How does an antibody grip a surface crowded with negative charge? On DNA damage-inducible protein I from Enterobacterales, the site combines a glutamate-rich helix with nonpolar side chains and neighboring loops. Covering carboxylates strips away their water, a cost that new interactions must repay.

Target sequence: MRVEVTIDKTKPPPSGAIEALTIELSKRVNRQFPDAVIQVRYASANGLSVLRGRKTDRDLIEEIRQETWESADEWFSTE

Starting antibody Fv: VH: QVQLVQSGAEVKKPGASVKVSCKAFGYTSTIGRIHWVRQAPGQGLEWVGWIRMSSGDTNYAQKFQGRVTMTRDTSISTAYMELSRLRSDDTAVYYCARMEDGFFALSIWGQGTMVTVSS VL: DIQMTQSPSSVSASVGDRVTIACRASESIGKFLNWYQQRPGKAPQLLIYAASNLESGVPSRFSGSGSGTDFTLTINSLQPEDFATYYCQQFNYKTWTFGGGTKLEIK

Predicted structure:
Amino acid sequence: MRVEVTIDKTKPPPSGAIEALTIELSKRVNRQFPDAVIQVRYASANGLSVLRGRKTDRDLIEEIRQETWESADEWFSTE
Amino acid sequence: QVQLVQSGAEVKKPGASVKVSCKAFGYTSTIGRIHWVRQAPGQGLEWVGWIRMSSGDTNYAQKFQGRVTMTRDTSISTAYMELSRLRSDDTAVYYCARMEDGFFALSIWGQGTMVTVSS
Amino acid sequence: DIQMTQSPSSVSASVGDRVTIACRASESIGKFLNWYQQRPGKAPQLLIYAASNLESGVPSRFSGSGSGTDFTLTINSLQPEDFATYYCQQFNYKTWTFGGGTKLEIK
């Protein structure tokens, strides 16, 4: 399973957030999908792509991604 | 893009309850948290709480504990906020809002629902 | 519970002026602070996220700065459309808190 998360380059997160998100999202996704490879990159829009996953797997990963952002103060230092 | 559309204005008497709806449209309309924020006439913004759409988990501001109930119906992508034992100082515009993915902020707001509590 | 103190509560200014609005958190929030603009009769609109990042479409005359407990919003060369109320807001995954607001009025 390969997971690609795209971040809208016109609304960038703070410096270092891409690297930190990749680490944290990998940890959370790997709890359910131990062999998943997570890649985060800039693109023209926010997005999620799951290769070699079922629709239910994709839906769960999408929930994990959103909750990861909504808890950013737990994993990302802005100081 | 997610869009939030709220139910229409309400007029209530003290002691009654009101239930405001917030329907989400778009790609991620059944995930994430819906926040509720109110604003009394001429006053500032006040966070009421949030509900997680996927699980129904809630978190309420302490001021509203025991009077607010947030629910959702994922089959129609709709969140609800019910406020009970209404008093005149609950008169406010009630907004629903959510964070757009990757954004760290409430970037998506409903149009607001005016709730008037008067005798 | 993090309290947000915003000052001043109101300011009168003229078109072309420079205005600075302050926001203070009761404990360190890093850069987890947002600024919203609210025009009369409208829902709030995101202006600045994570202390210093401009939302898409926000004019470059707006800027944000600060970290920890002390934050500022600056508007250079005020325009007629900038007369609105401004709110700071802290965010964490459990609870969110708004500042009391700053009403910017035409002189």
């Amino acid at each position: 399973m390969r997971v690609e998360v795209t971040i809208d380059k016109t609304k960038p997160p703070p410096s270092g957030a891409i690297e930190a998100l990749t680490i944290e999202l990998s940890k959370r996704v790997n709890r359910q999908f131990p062999d998943a490879v997570i890649q985060v990159r800039y693109a023209s829009a926010n997005g999620l792509s799951v290769l070699r996953g079922r629709k239910t797997d994709r839906d769960l990963i999408e929930e994990i991604r959103q909750e990861t952002w909504e808890s950013a103060d737990e994993w990302f230092s802005t100081e | 893009q997610v869009q939030l559309v709220q139910s229409g204005a309400e007029v209530k008497k003290p002691g009654a309850s009101v239930k405001v709806s917030c329907k989400a449209f778009g790609y991620t309309s059944t995930i994430g948290r819906i926040h509720w924020v109110r604003q009394a006439p001429g006053q500032g913004l006040e966070w009421v709480g949030w509900i997680r759409m996927s699980s129904g988990d809630t978190n309420y501001a302490q001021k509203f504990q025991g009077r607010v109930t947030m629910t959702r119906d994922t089959s129609i992508s709709t969140a609800y906020m019910e406020l009970s034992r209404l008093r005149s100082d609950d008169t406010a515009v009630y907004y629903c809002a959510r964070m757009e993915d990757g954004f760290f902020a409430l970037s998506i707001w409903g149009q607001g629902t005016m709730v008037t509590v008067s005798s | 519970d993090i309290q947000m103190t915003q000052s001043p509560s109101s300011v009168s200014a003229s078109v072309g002026d420079r205005v600075t609005i302050a926001c203070r958190a009761s404990e360190s929030i890093g850069k987890f602070l947002n600024w919203y603009q609210q025009r009369p009769g409208k829902a709030p609109q995101l202006l600045i996220y994570a202390a210093s990042n401009l939302e898409s479409g926000v004019p470059s005359r707006f800027s944000g700065s600060g970290s920890g407990t002390d934050f500022t919003l600056t508007i250079n060369s005020l325009q007629p459309e900038d007369f609105a109320t401004y709110y700071c807001q802290q965010f964490n995954y459990k609870t969110w808190t708004f500042g009391g607001g700053t009403k910017l009025e035409i002189k």

All structures here are computed, and each verdict on binding is a prediction from the modeled interface, not a measurement. Binder residues are marked HC (heavy chain) or LC (light chain), and unmarked residues belong to the target. Numbering is sequential along each chain. Each round is compared with the working design, the best so far.

## Round 1

What does HC Arg33Tyr + LC Ile29Thr do?

Prediction: The pair is expected to reduce affinity sharply and is dropped. In CDR-H1, tyrosine still touches Glu70 but cannot replace arginine's salt bridges to Glu67 and Glu70. LC position 29 only grazes the target either way, so the lost charge is the likelier cause.

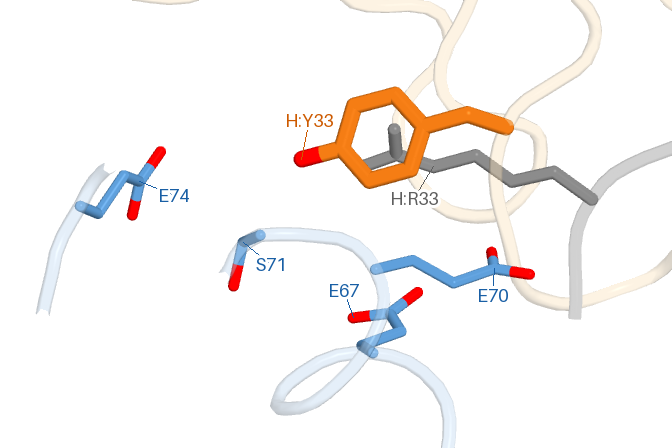
HC Arg33Tyr beside Glu67 and Glu70, with the old side chain gray, the new one orange and target residues blue. Throughout, dashed lines are the polar contacts of just the one model drawn; some don't hold up in repeat predictions, and the text doesn't count them.

## Round 2

How does HC Phe104Trp fare in CDR-H3?

Prediction: It ranks about the same, and the working design stays. The larger ring keeps Pro14 and exchanges Trp69 for Ala72 and Phe76, apparently an even trade.

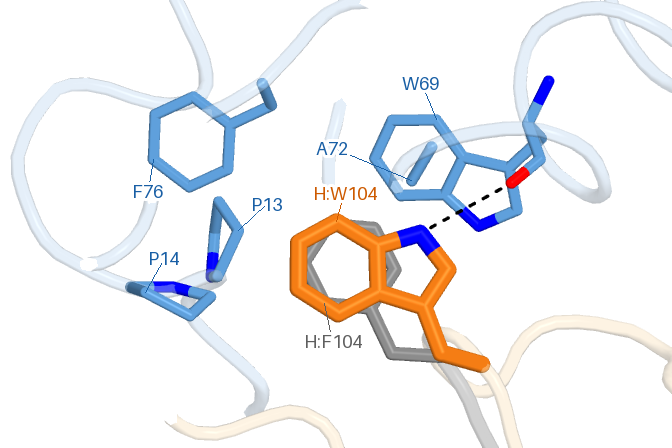
HC Phe104Trp among Pro14, Trp69, Ala72 and Phe76.

## Round 3

What about HC Phe104Trp + LC Tyr93Ser?

Prediction: This pair is expected to enhance affinity, and both mutations enter the working design. Tryptophan sits as in round 2. In CDR-L3, serine preserves tyrosine's contacts and adds hydrogen bonds to Asp73 and Glu74. Since tryptophan alone was neutral, the gain probably comes from this small hydroxyl donor, alone or in cooperation with it.

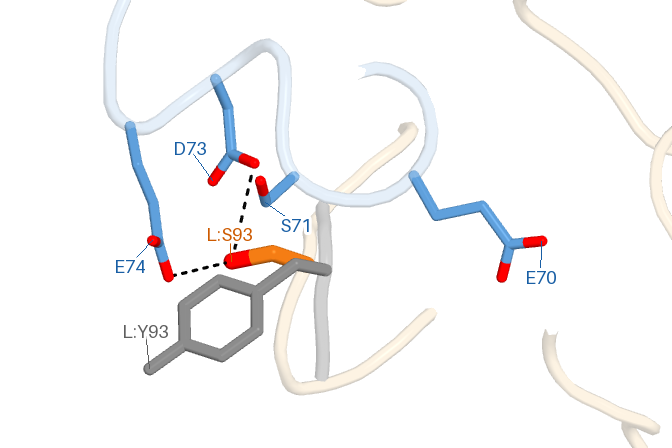
LC Tyr93Ser near Ser71, Asp73 and Glu74.

## Round 4

What follows from LC Tyr49Glu + LC Ser56Val?

Prediction: The design ranks worse and is set aside. Valine in CDR-L2 rests against Lys11, but the framework tyrosine's hydrogen bond to the Pro12 backbone disappears, and glutamate finds no lasting partner. That loss may outweigh the added packing.

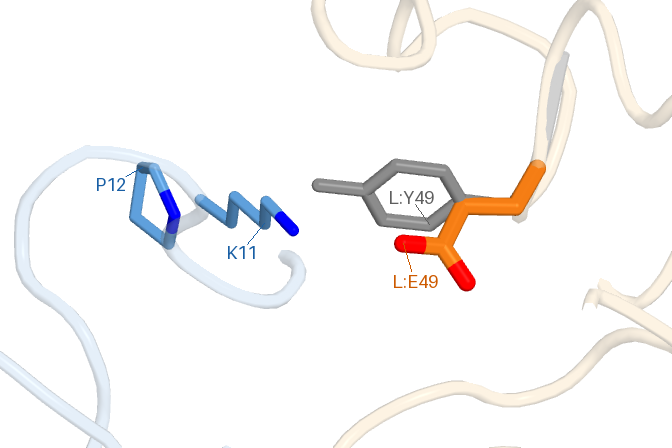
LC Tyr49Glu with Lys11 and Pro12.

## Round 5

How does LC Phe32Leu affect the design?

Prediction: It is expected to reduce affinity, so phenylalanine stays. This CDR-L1 ring lies against Ala72, Asp73 and Thr78, whereas leucine meets Pro14, Phe76 and Thr78. The antibody shifts, and HC Arg33 loses its Glu67 salt bridge while gaining one to Asp73. The ring may help set the docking position.

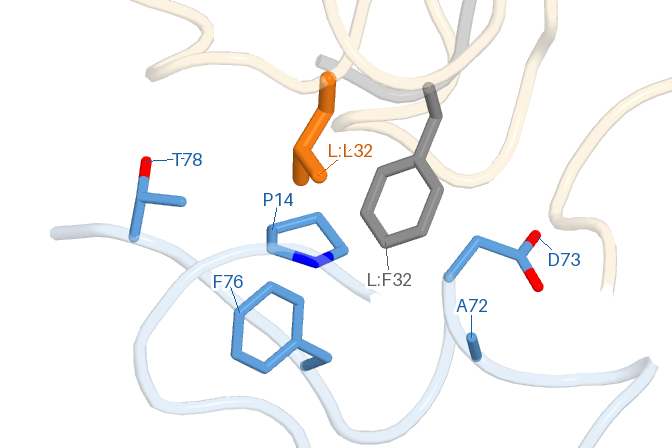
LC Phe32Leu amid Pro14, Ala72, Asp73, Phe76 and Thr78.

## Round 6

Where does HC Arg52Leu + HC Arg98Thr rank?

Prediction: It ranks worse, and neither mutation is kept. Leucine in CDR-H2 gives up a salt bridge to Glu67, and nearby HC Ser54 loses hold of Glu63. HC Arg98 only brushed Gln66, which points to HC position 52, although the two are not tested separately.

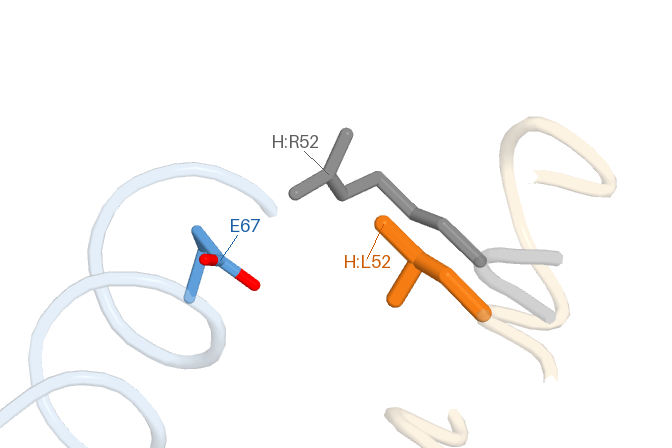
HC Arg52Leu next to Glu67.

## Round 7

What happens with HC Ile31Asn + LC Phe32Tyr?

Prediction: The pair ranks far worse and is discarded. Asparagine in CDR-H1 gains a hydrogen bond to Gln66 but loses contact with Glu62. Tyrosine leaves Ala72 and Asp73 for Pro14, Phe76 and Ser77, and the antibody moves, rearranging the salt bridges of HC Arg33. This echoes round 5, but either mutation could be responsible.

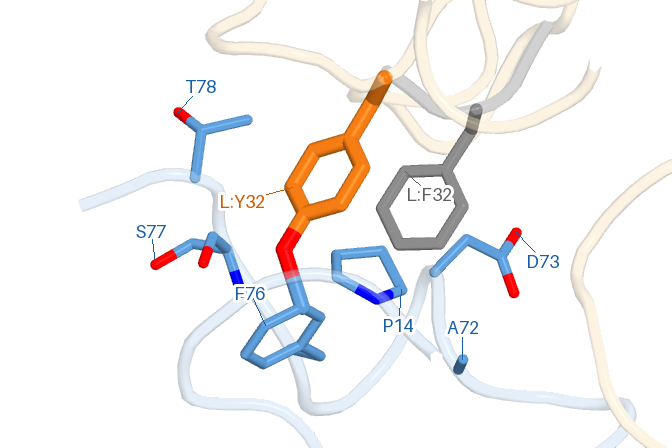
LC Phe32Tyr with Pro14, Ala72, Asp73, Phe76 and Ser77.

## Round 8

What is the effect of HC Met99Lys + LC Gly30Leu?

Prediction: Expected affinity hardly changes, and the pair is not adopted. Lysine in CDR-H3 adds a salt bridge to Asp73 and a hydrogen bond to the Glu70 backbone. Leucine in CDR-L1 touches Thr78 but forfeits glycine's backbone hydrogen bond to Glu79. The antibody also shifts, breaking the bridge from HC Arg33 to Glu67, so gains and losses may cancel.

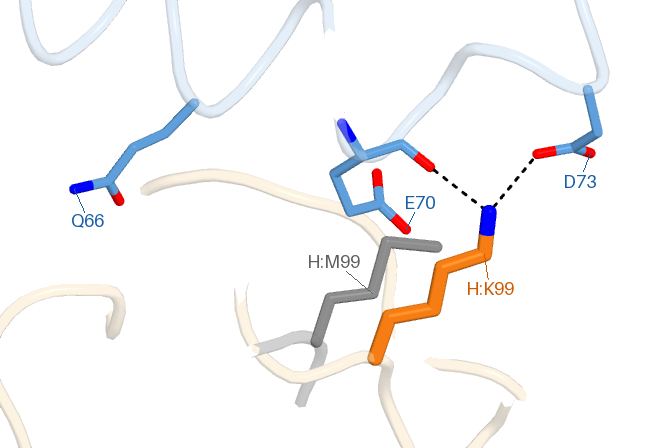
HC Met99Lys near Gln66, Glu70 and Asp73.

## Round 9

How does HC Phe103Ser + LC Phe91Leu compare?

Prediction: It ranks worse, so both rings stay. Serine in CDR-H3 trades contact with Lys11 for a backbone hydrogen bond to Trp69. In CDR-L3, phenylalanine covered Glu70, Ala72 and Asp73, while leucine scarcely reaches Asp73. Lost packing at either site could explain the result.

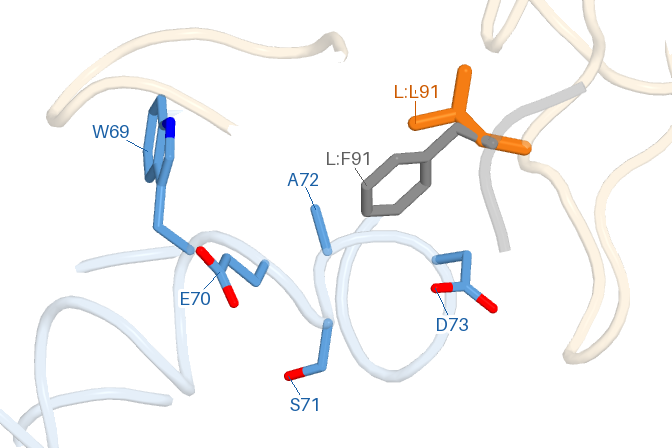
LC Phe91Leu beside Glu70, Ala72 and Asp73.

## Round 10

What comes of HC Asp101Glu + LC Ser56Val?

Prediction: The ranking is essentially unchanged, and neither is carried forward. Like aspartate, glutamate in CDR-H3 pairs with Arg65 while sitting near the like charge of Glu62. Valine again meets Lys11, and its apparent harmlessness suggests that LC Tyr49Glu caused the decline in round 4.

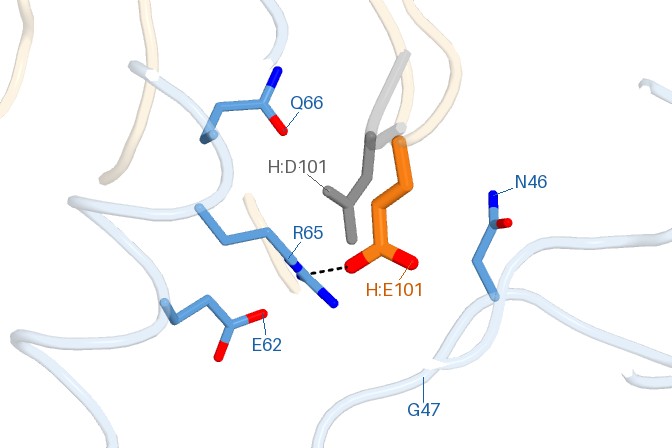
HC Asp101Glu with Asn46, Glu62 and Arg65.

## Round 11

What does HC Asp101Leu do?

Prediction: It is expected to reduce affinity and is not kept. Leucine retains the backbone hydrogen bond to Asn46 and settles against Ile7, Asn46, Arg65 and Trp69. This packing, even with relief from Glu62, seems too little to repay the lost Arg65 salt bridge.

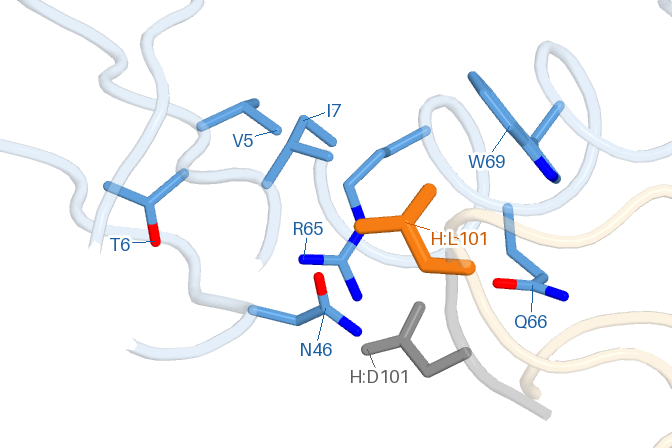
HC Asp101Leu among Ile7, Asn46, Arg65 and Trp69.

## Round 12

How does HC Met99Ile fare?

Prediction: It ranks about level, and methionine stays. Both nonpolar side chains lean on Glu70, suggesting that this contact tolerates a change of shape.

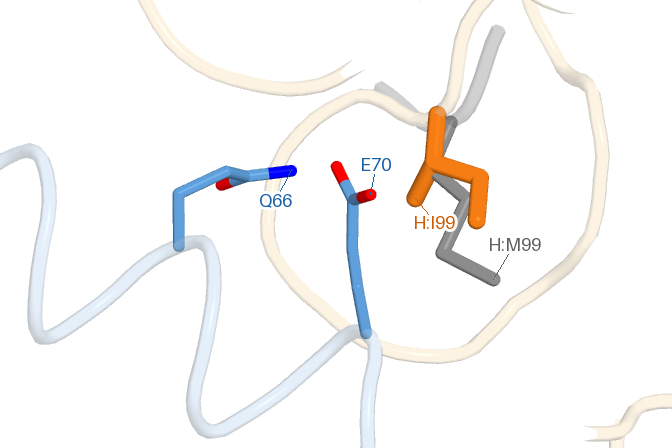
HC Met99Ile beside Gln66 and Glu70.

## Round 13

What does LC Phe91Leu do alone?

Prediction: It ranks worse and is dropped. Packing against Glu70, Ala72 and Asp73 again largely vanishes, and a new hydrogen bond from LC Asn92 to Asp73 apparently cannot compensate. Leucine probably lacks the ring's reach, which could also account for round 9.

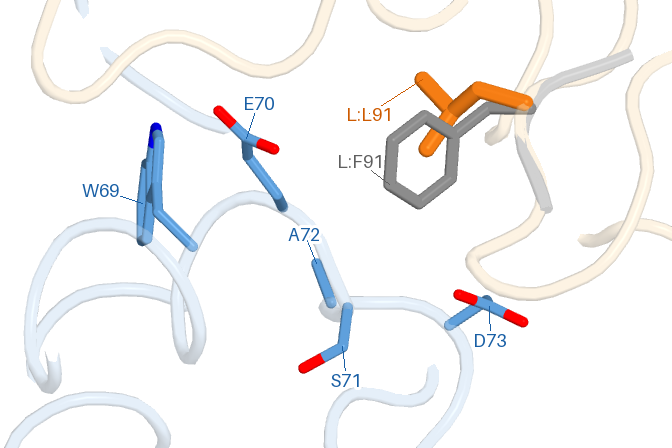
LC Phe91Leu with the target stretch from Trp69 to Asp73.

## Round 14

Where does HC Asp101Phe rank?

Prediction: It ranks better and joins the working design. Like leucine, phenylalanine gives up the Arg65 salt bridge, removes the charge near Glu62 and contacts Ile7, Arg65 and Trp69. It also reaches Val5 and Leu21, while its backbone hydrogen-bonds to Asn46 and Gln66. Filling this nonpolar pocket more completely probably tips the balance, even though HC Arg33 loses its Glu70 salt bridge.

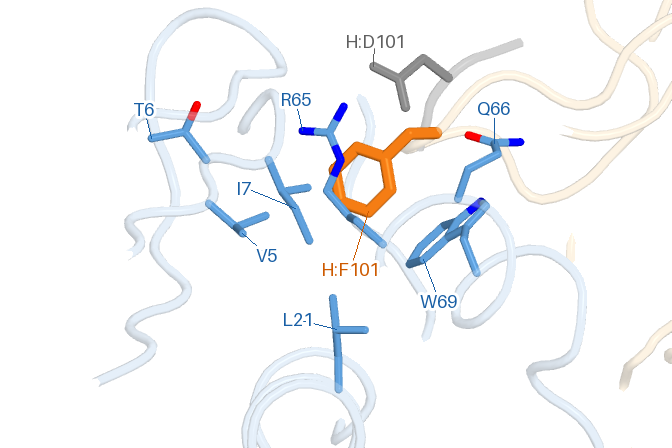
HC Asp101Phe among Val5, Ile7, Leu21, Arg65 and Trp69.

## Round 15

What happens with HC Gly102Trp + LC Lys31Tyr?

Prediction: The pair is expected to reduce affinity greatly and is rejected. Where glycine made only glancing contacts, tryptophan presses against Ile7, Pro13, Leu21 and Trp69. HC Phe101 loses Leu21 and its hydrogen bond to Asn46, so the rings may compete for one pocket. Tyrosine in CDR-L1 also loses lysine's backbone hydrogen bond to Thr78, and either mutation may contribute.

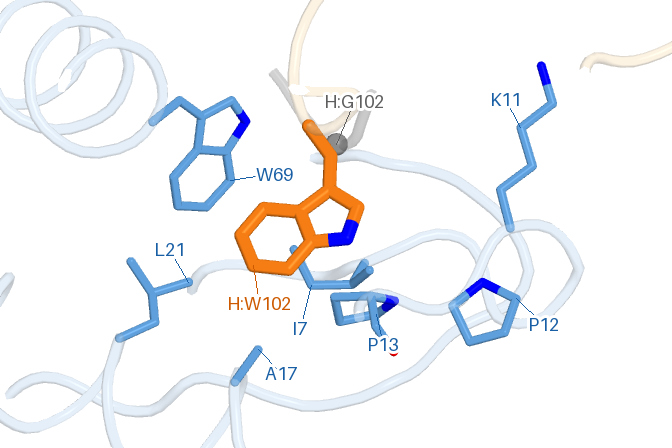
HC Gly102Trp near Ile7, Pro13, Leu21 and Trp69.

## What this target wants

The best design comes from round 14. It carries HC Asp101Phe + HC Phe104Trp + LC Tyr93Ser and ranks far better than the start, with a confidently predicted interface.

Final sequence: VH: QVQLVQSGAEVKKPGASVKVSCKAFGYTSTIGRIHWVRQAPGQGLEWVGWIRMSSGDTNYAQKFQGRVTMTRDTSISTAYMELSRLRSDDTAVYYCARMEFGFWALSIWGQGTMVTVSS VL: DIQMTQSPSSVSASVGDRVTIACRASESIGKFLNWYQQRPGKAPQLLIYAASNLESGVPSRFSGSGSGTDFTLTINSLQPEDFATYYCQQFNSKTWTFGGGTKLEIK

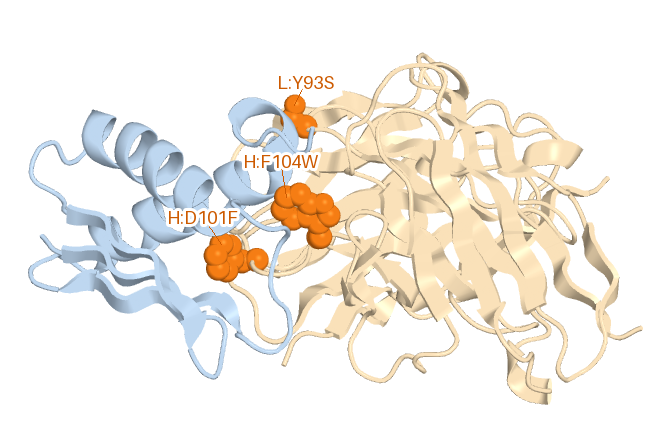
The final complex, with the target pale blue, the binder pale orange and side chains that differ from the start as orange spheres.

The predictions favor phenylalanine at HC 101, reaching into the pocket of Val5, Ile7, Leu21 and Trp69. Along the acidic helix, they favor arginines at HC 33 and HC 52 and a small hydrogen-bond donor, serine, at LC 93. Phenylalanines at LC 32 and LC 91 and tyrosine at LC 49 appear worth preserving. HC 104 accepts phenylalanine or tryptophan, and HC 99 methionine or isoleucine.

They disfavor leucine at HC 101, LC 32 and LC 91. On the less certain evidence of paired mutations, they also argue against removing either arginine, adding bulk at HC 102 or placing an acid at LC 49.